The target is adenosylcobinamide kinase from Clostridia.

Target sequence: MGKSILITGGARSGKSRLAENFMKDLSGPVLYLATAKVCDDEMRLRVEKHRQSRPACWDTIEAYRGLGKIISEKGSDYKGILLDCITIMVTNLLFDFPEMQRDEFSSESVEKAEEAIMAEVKDLIDGIASSPATVIMVTNELGSGVVPEYPIARAFRDIAGRVNQYLASQVDEVYLTVCGLPLRLK

Starting binder: SKKEKKEKRFELRLAVFEVVVDNIVDSDDADDLADSIEKAEDSGKIEPLNEELREKVDKLYDKIFG

The predicted pose of the binder on its target:
């Protein structure tokens, strides 16, 4: 049974660096789950890319759905699995709901979207529990700042916050990063 | 219109990405966030962008890379 870890923190706090360092310390193969789906089309020609710093030897799967199944199926092949990140996963899942792609939507539509998102998150936790790999999930604190003007941005913030609370309740360890330094919360 | 519907979808997605940028620019991978914005634009197939949406995208990139 592998360990589960959630890492959160604010801007420029060192979350991803901490996660990478934890994974390097496992001294074995690592699977990187990238929830930011990359597309290779003409629009990329307008945006400059910065180099990514993750080790080239890590395997990568790009997905924001079915992550629990991926973890349960791949877990025995890896010492560690790094999920980067929960926030973008929630963003992508939310925008799979056509009902949410309007200026206004019913509270019933929000509840339906959140139920489906939570089902994916619960499946993720189940996959982690059935895996021998150490699984580290990176997420973000969204509770501070100005209330978003758009209703969908408010719904996103609220849903992502509840997802983070659920994950924190289910994992073995929770870390908050500040100035590149970890503080263990759980 | 079909184009207007796609533009609205992209506008809404940019609003969600602004929450991400304003609160959580500490994914050390600014490229992944920029890629998510680009993917959202591409899935909408809304080329060329109207000037309002172009300005919103430019502001997000400034926050990400500035």
């Amino acid at each position: 049974m592998g360990k589960s870890i959630l890492i959160t923190g604010g801007a420029r706090s060192g979350k991803s660096r901490l996660a990478e360092n934890f994974m390097k310390d496992l001294s074995g193969p690592v699977l990187y789950l990238a929830t930011a789906k990359v597309c290779d089309d003409e629009m990329r020609l307008r945006v400059e890319k910065h180099r990514q710093s993750r080790p080239a030897c890590w395997d990568t799967i790009e997905a924001y759905r079915g992550l629990g199944k991926i973890i349960s199926e791949k877990g025995s092949d890896y010492k560690g699995i790094l999920l980067d990140c929960i926030t973008i996963m929630v963003t992508n899942l939310l925008f799979d709901f056509p009902e949410m792609q309007r200026d206004e939507f019913s509270s019933e539509s929000v509840e339906k979207a959140e139920e489906a998102i939570m089902a994916e998150v619960k499946d993720l936790i189940d996959g982690i529990a059935s895996s021998p790999a150490t699984v580290i999930m990176v997420t973000n604190e969204l509770g501070s700042g100005v209330v978003p003007e758009y209703p969908i941005a408010r719904a996103f913030r609220d849903i992502a916050g509840r997802v983070n609370q659920y994950l924190a309740s289910q994992v073995d360890e929770v870390y908050l990063t500040v100035c590149g330094l970890p503080l263990r919360l759980k | 219109s079909k184009k207007e519907k796609k533009e609205k979808r992209f506008e809404l997605r940019l609003a969600v990405f602004e929450v991400v940028v304003d609160n959580i620019v500490d994914s050390d991978d600014a490229d992944d966030l920029a890629d998510s914005i680009e993917k959202a634009e591409d899935s909408g197939k809304i080329e060329p962008l109207n000037e309002e949406l172009r300005e919103k995208v430019d502001k997000l990139y400034d926050k990400i890379f500035g």

All structures and binding outcomes here are computed predictions, not measurements.

True or false: in the first trial, Val25→Asp/Asp29→Gln makes little difference to the starting binder's predicted binding. False; it improves greatly. The binder's Val25 only grazes the target, whereas Asp25 hydrogen-bonds to the target's backbone from Arg12 through Ser16. Such glycine-rich loops often cradle phosphate, so a carboxylate plausibly suits this one. The binder's Gln29 hydrogen-bonds to the target's Asp84, which the previously idle Asp29 might repel. The pose shifts, and both changes are carried forward.

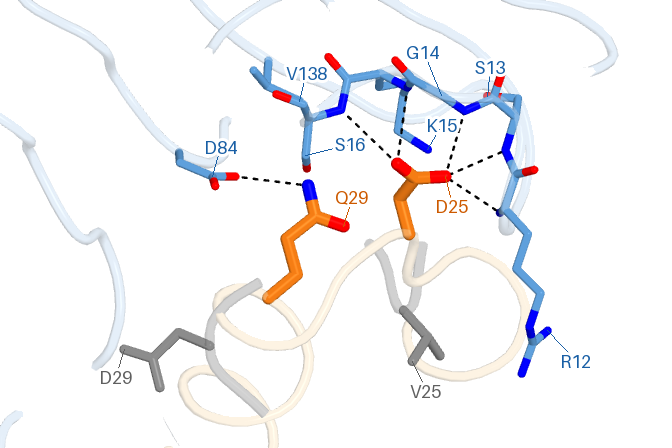
Val25→Asp/Asp29→Gln by target residues Arg12 to Ser16 and Asp84, with the old binder overlaid on the new pose, old side chains gray, new ones orange and target residues blue. Dashes in these pictures mark polar contacts in a single prediction; only those that persist from model to model count as bonds in the text.

Is the Arg13→Glu/Phe17→Gln/Phe65→Leu variant predicted to bind more tightly or more loosely than the best design so far? Far more loosely, and it cannot be placed reliably. In the binder's first helix, Arg13 normally hydrogen-bonds to the target's Phe95 backbone and Gln101, while Phe17 rests on Thr91 and Phe95. Reversing a charge and removing an aromatic ring probably undermine this patch. The binder's Phe65 has no lasting contact to lose at this stage.

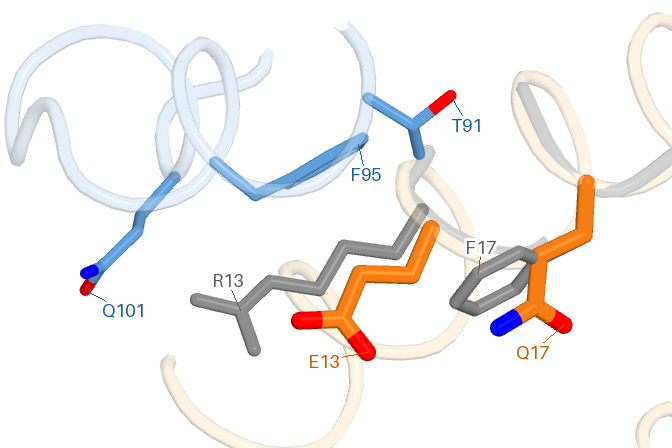
Arg13→Glu/Phe17→Gln near the target's Thr91, Phe95 and Gln101.

Will Asp28→Asn/Asp32→Gln/Asp35→Ser let the binder engage the target more strongly? Yes, in the prediction. All three neutralize acids in the binder's second helix. Asp32 merely lies against the target's Ala36, but the longer Gln32 hydrogen-bonds to the target's Tyr32 and Thr35 and the backbone of Thr35, Ala36 and Asp84. The binder's Asn28 trades a salt bridge with the target's Arg54 for a hydrogen bond, and Ser35 settles against the target's Val38. Amides, which both donate and accept hydrogen bonds, seem to suit this surface. All three changes stay.

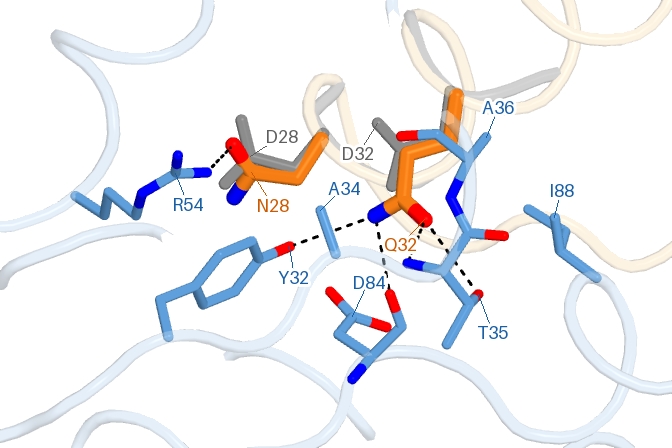
Asp32→Gln/Asp28→Asn with the target's Tyr32, Thr35, Ala36, Arg54 and Asp84.

True or false: Ala15→Ser/Asn28→Ile/Glu38→Pro would cost the binder some predicted binding. True, a great deal. The binder's Ser15 touches the target's Tyr150 just as alanine does. Ile28, however, gives up the target's Tyr32 and the hydrogen bond to Arg54, meeting Ser16 instead. The binder's Pro38 loses contact with the target's Met43 and may distort the second helix.

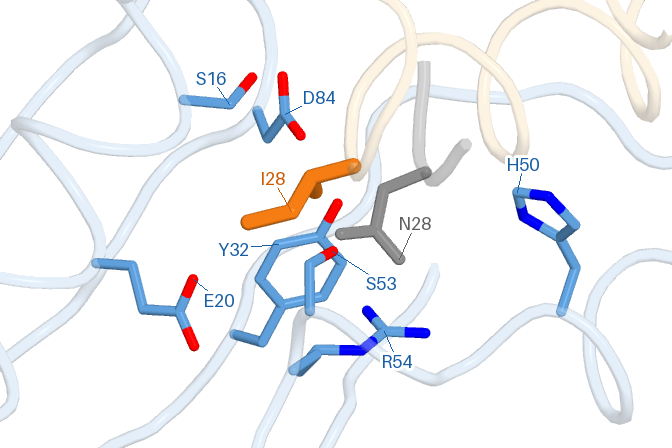
Asn28→Ile among the target's Ser16, Tyr32 and Arg54.

Is predicted binding preserved, improved or reduced following Leu12→Val/Asn28→Leu? Sharply reduced. The binder's Leu12 spans the target's Gln101, Arg102, Tyr150 and Ile152; the shorter valine reaches only Ile152. Leu28 leaves the target's Tyr32 and Arg54 for Val47 and His50, and the binder's Asp25 loses part of its hold on the glycine-rich loop. Either change could be responsible.

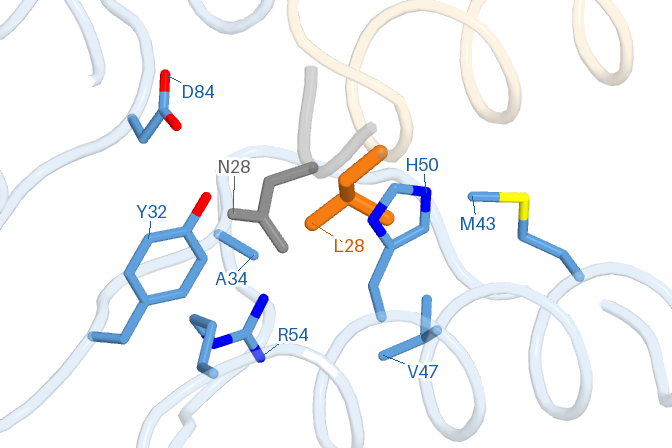
Asn28→Leu with the target's Tyr32, Val47, His50 and Arg54.

True or false: compared with the best design so far, Leu12→Asp/Gln29→Tyr/Lys39→Trp hardly alters predicted binding. False; it deteriorates. The binder's Tyr29 retains the hydrogen bond to the target's Asp84, and Trp39 adds contact with the target's Lys37. But Asp12 keeps only the target's Ile152, and the salt bridge from the binder's Lys8 to the target's Asp103 disappears. A short acid is probably a poor substitute for leucine here.

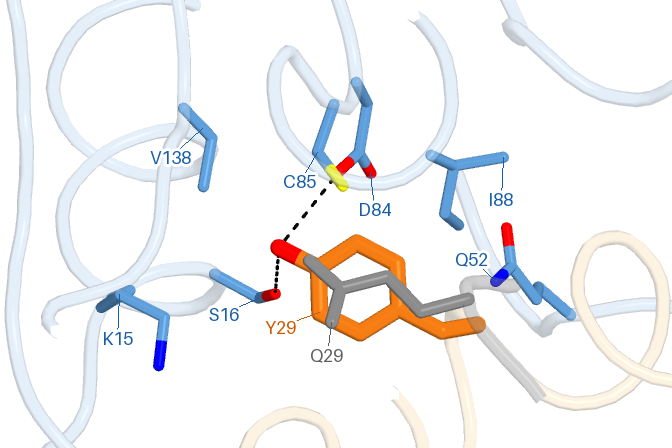
Gln29→Tyr beside the target's Asp84 and Cys85.

Does Asn23→Ser/Ser27→Gly/Asp31→Ser make the modelled binding tighter or looser? Tighter. The binder's Ser23 keeps a backbone hydrogen bond to the target's Asn140 and adds one to Lys15. Gly27 and Ser31 give up hydrogen bonds to the target's Ser53 and His50, respectively. Meanwhile, the binder's Ile24 gains a backbone-to-backbone hydrogen bond with the target's Arg12, and Gln29 gains a bond to Asn140. Smaller residues may let the binder's loop sit more snugly. All three changes are carried forward.

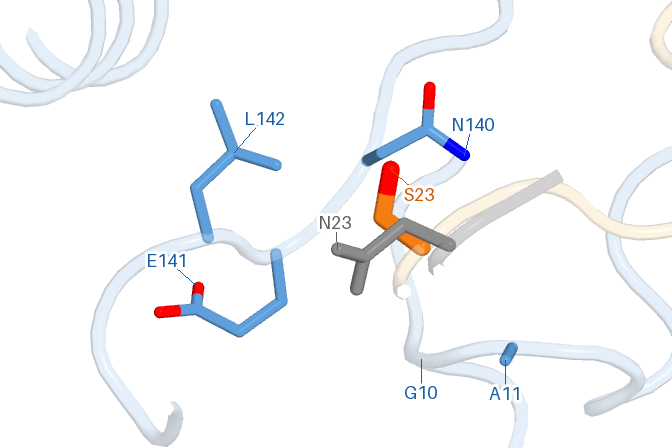
Asn23→Ser near the target's Ala11, Asn140 and Leu142.

Will Lys3→Arg/Leu12→Tyr/Ser36→Thr strengthen the predicted interaction? No, it weakens it. Binder position 3 stays clear of the target, and position 36 only brushes it with either residue. Tyr12 reaches the target's Phe105 but lets go of Gln101 and Arg102, and the binder's Lys8 again parts from the target's Asp103. The ring may fit this site less well than leucine.

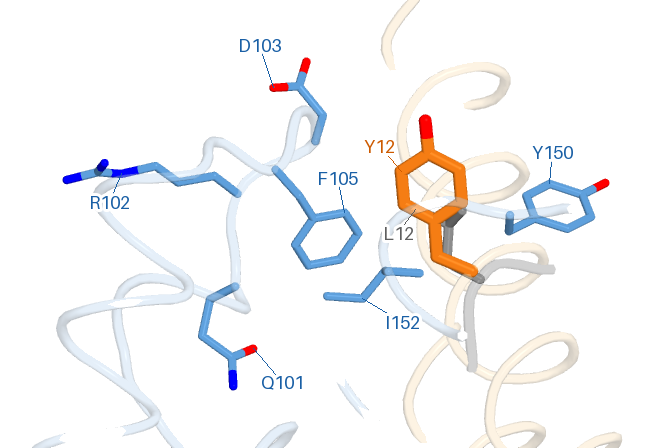
Leu12→Tyr with the target's Gln101, Arg102, Phe105, Tyr150 and Ile152.

True or false: Ser23→Ile/Ala34→Met/Phe65→Val is expected to cost binding. True, and the loss is large. By now the binder's Phe65 lies against the target's Met43, Arg46 and Val47, contacts that valine fails to keep. Met34, though larger than alanine, scarcely meets the target's Met43. The binder's Ile23 picks up the target's Leu142 but loses the bond to Lys15, and the bond from neighboring Ile24 to the target's Arg12 also goes.

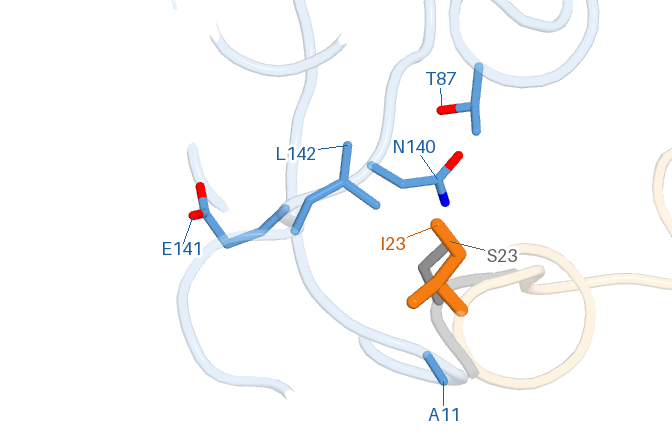
Ser23→Ile beside the target's Asn140 and Leu142.

After Leu12→Arg/Ser35→Asp, is computed binding preserved, improved or reduced? Reduced. The binder's Arg12 hydrogen-bonds to the backbone of the target's Gln101 and Arg102 and forms a salt bridge with Asp103. Yet the binder's Lys8 loses that same partner, so the bridge is only exchanged, and contact with the target's Ile152 is lost. Asp35 also forfeits the hydrogen bond that serine now makes to the target's Lys37 backbone.

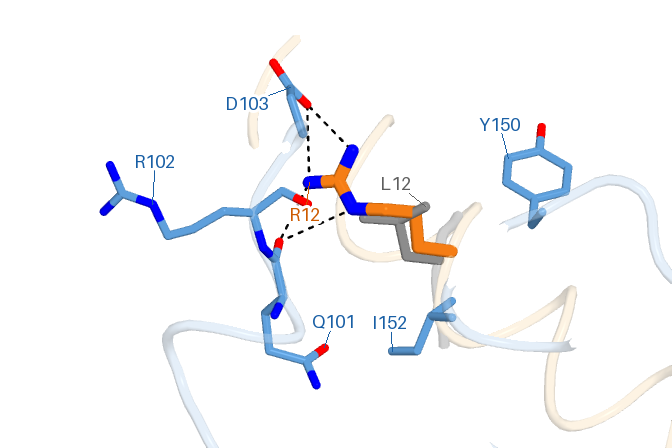
Leu12→Arg with the target's Gln101, Arg102, Asp103 and Ile152.

True or false: Val19→Pro/Ile24→Lys/Gln32→Ser leaves predicted binding much as it is. False; it falls steeply, and no dependable arrangement emerges. Proline probably disrupts the binder's first helix where Val19 meets the target's Pro148 and Phe156. Serine is likely too short to rebuild Gln32's hydrogen bonds, and Lys24 introduces a positive charge where the binder's backbone meets the target's Arg12.

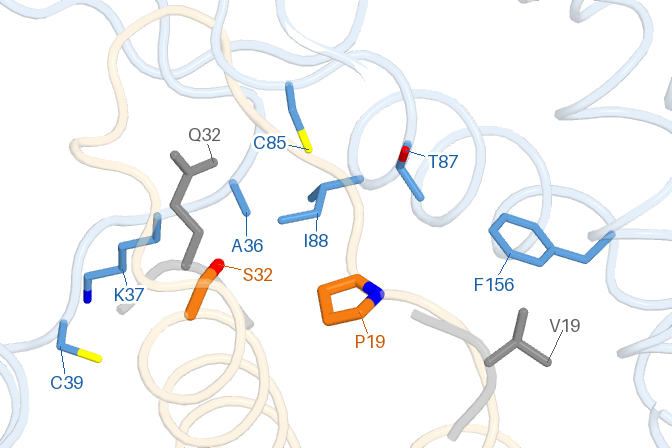
Gln32→Ser/Val19→Pro overlaid on the earlier design's pose, with the target's Ala36, Lys37 and Phe156.

Would Val19→Tyr/Asp22→Ile/Ser31→Tyr be expected to bind more tightly or more loosely than the best design so far? Much more loosely. The binder's Tyr19 adds contacts with the target's Leu142 and Arg157, Tyr31 adds the target's Glu48 and Arg51, and position 22 remains marginal. These gains do not explain the result. The rings may unseat their neighbors, since the binder's Ile24, Asn28 and Gln29 each lose a contact.

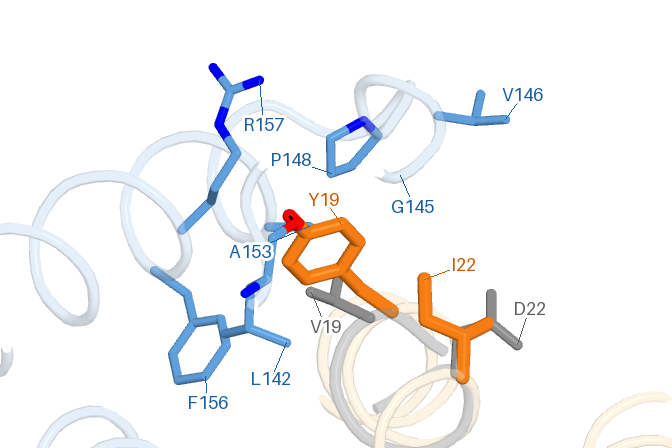
Val19→Tyr/Asp22→Ile with the target's Leu142, Pro148, Phe156 and Arg157.

Will Lys3→Arg/Gly27→Ser/Ile64→Leu give the binder a stronger predicted hold? No, a weaker one. Binder positions 3 and 64 make no lasting contact before or after. Ser27 restores its hydrogen bond to the target's Ser53, but the binder's Ile24 and Gln29 lose theirs to the target's Arg12 and Asn140. Those two bonds arrived in the trial that introduced Gly27, suggesting that glycine helps this stretch fit.

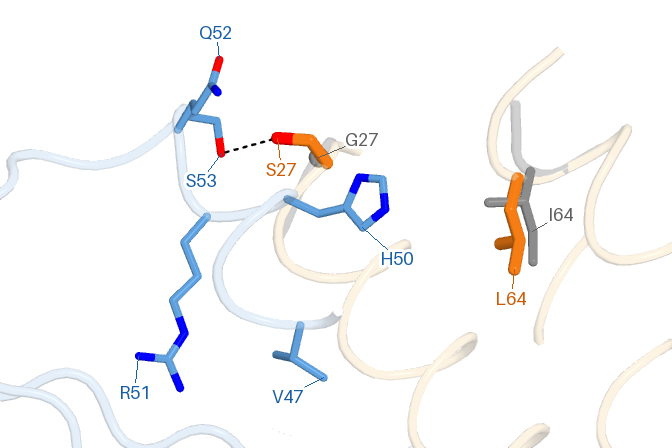
Gly27→Ser/Ile64→Leu with the target's His50, Gln52 and Ser53.

True or false: Leu12→Phe/Arg13→Glu/Ile64→Val would sacrifice some modelled binding. True, much of it. Like tyrosine, the binder's Phe12 keeps the target's Tyr150 and Ile152 but loses Gln101 and Arg102. Glu13 still touches the target's Phe95 but no longer hydrogen-bonds to Gln101, and the binder's Lys8 loses its salt bridge. Val64, like isoleucine, stays off the interface.

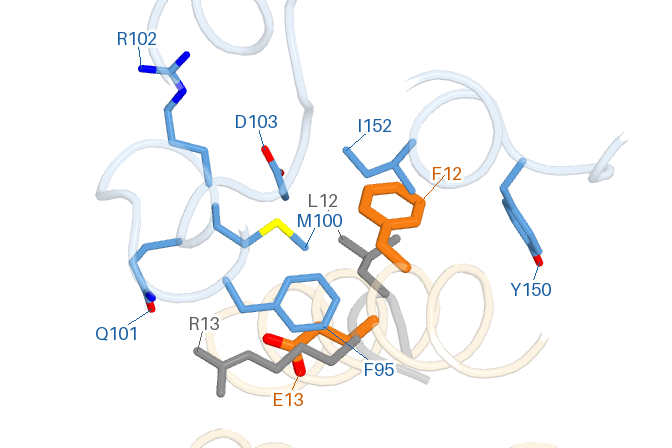
Leu12→Phe/Arg13→Glu with the target's Phe95, Gln101, Tyr150 and Ile152.

Does Lys8→Asn/Glu11→Tyr/Gln32→Leu preserve, improve or reduce predicted binding? It reduces it severely, leaving the binder's placement uncertain. The binder's Asn8 lacks the charge to pair with the target's Asp103, and Tyr11 replaces a glutamate that hydrogen-bonds to the target's Tyr150. Leucine's side chain can make none of Gln32's hydrogen bonds. The damage cannot be assigned to one change.

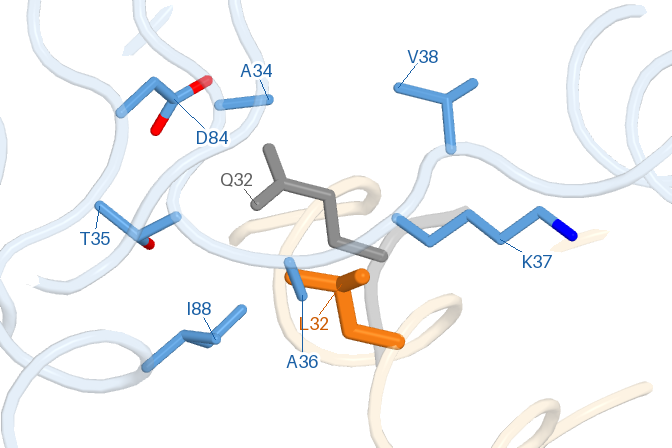
Gln32→Leu overlaid on the earlier design's pose, by the target's Thr35, Ala36 and Asp84.

True or false: Arg13→Lys/Ala15→Gly/Asp25→Pro has little effect on predicted binding. False; it deteriorates greatly, and no trustworthy complex is found. The binder's Pro25 has no carboxylate to offer the target's glycine-rich loop, which is the likeliest cause. Lys13 may also miss arginine's bond to the target's Gln101, while Gly15 removes the methyl group facing the target's Tyr150 and could loosen the helix.

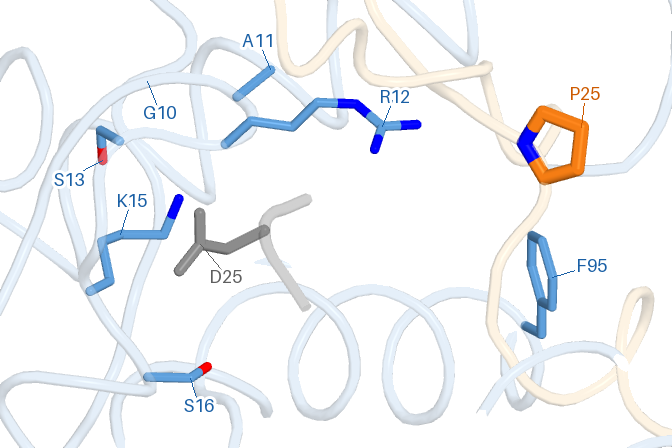
Asp25→Pro overlaid on the earlier design's pose, by the target's Arg12, Ser13, Lys15 and Ser16.

The best design overall carries Asn23→Ser/Val25→Asp/Ser27→Gly/Asp28→Asn/Asp29→Gln/Asp31→Ser/Asp32→Gln/Asp35→Ser. It is predicted to bind far better than the starting binder, with a confidently modelled interface.

Its sequence: SKKEKKEKRFELRLAVFEVVVDSIDDGNQASQLASSIEKAEDSGKIEPLNEELREKVDKLYDKIFG

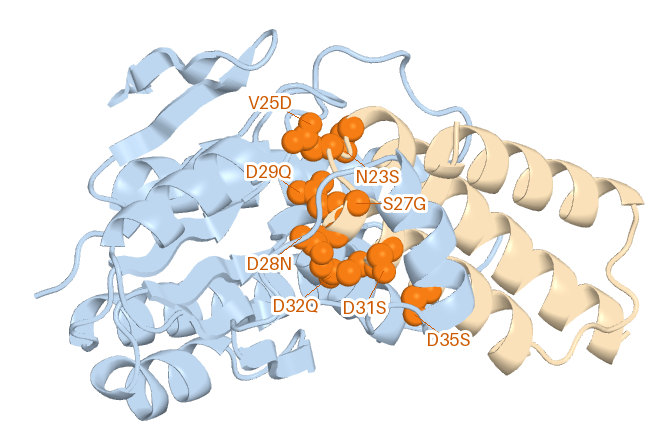
The whole final complex, with the target pale blue, the binder pale orange and side chains that differ from the start as orange spheres.

What, then, does this target want from a binder? Since every trial combines changes, the preferences at single positions are inferences. The predictions favor an aspartate at binder position 25 for the backbone of the target's Arg12 to Ser16 loop, with small residues at 23, 27 and 31. Along the binder's second helix they favor neutral polar side chains: Asn28 for the target's Arg54, Gln29 for Asp84 and Asn140, Gln32 for the backbone around Thr35 and Ala36, and Ser35 for the Lys37 backbone.

The binder's first helix supplies a nonpolar face of Leu12, Val16, Phe17, Val19 and Val20 against the target's Phe95, Tyr150, Ile152, Phe156 and their neighbors. Around it, the binder's Lys8, Glu11 and Arg13 bond to the target's Asp103, Tyr150 and Gln101, respectively. In the third helix, Phe65 covers the target's Met43, Arg46 and Val47.

The predictions argue against replacing the binder's Leu12, putting an acid at 13, making 28 or 32 hydrophobic, adding bulk at 19, 23 or 31, and placing proline in the contacting helices or at 25. Extra contacts do not appear to help when they come at the expense of the hydrogen bonds around the binder's central loop.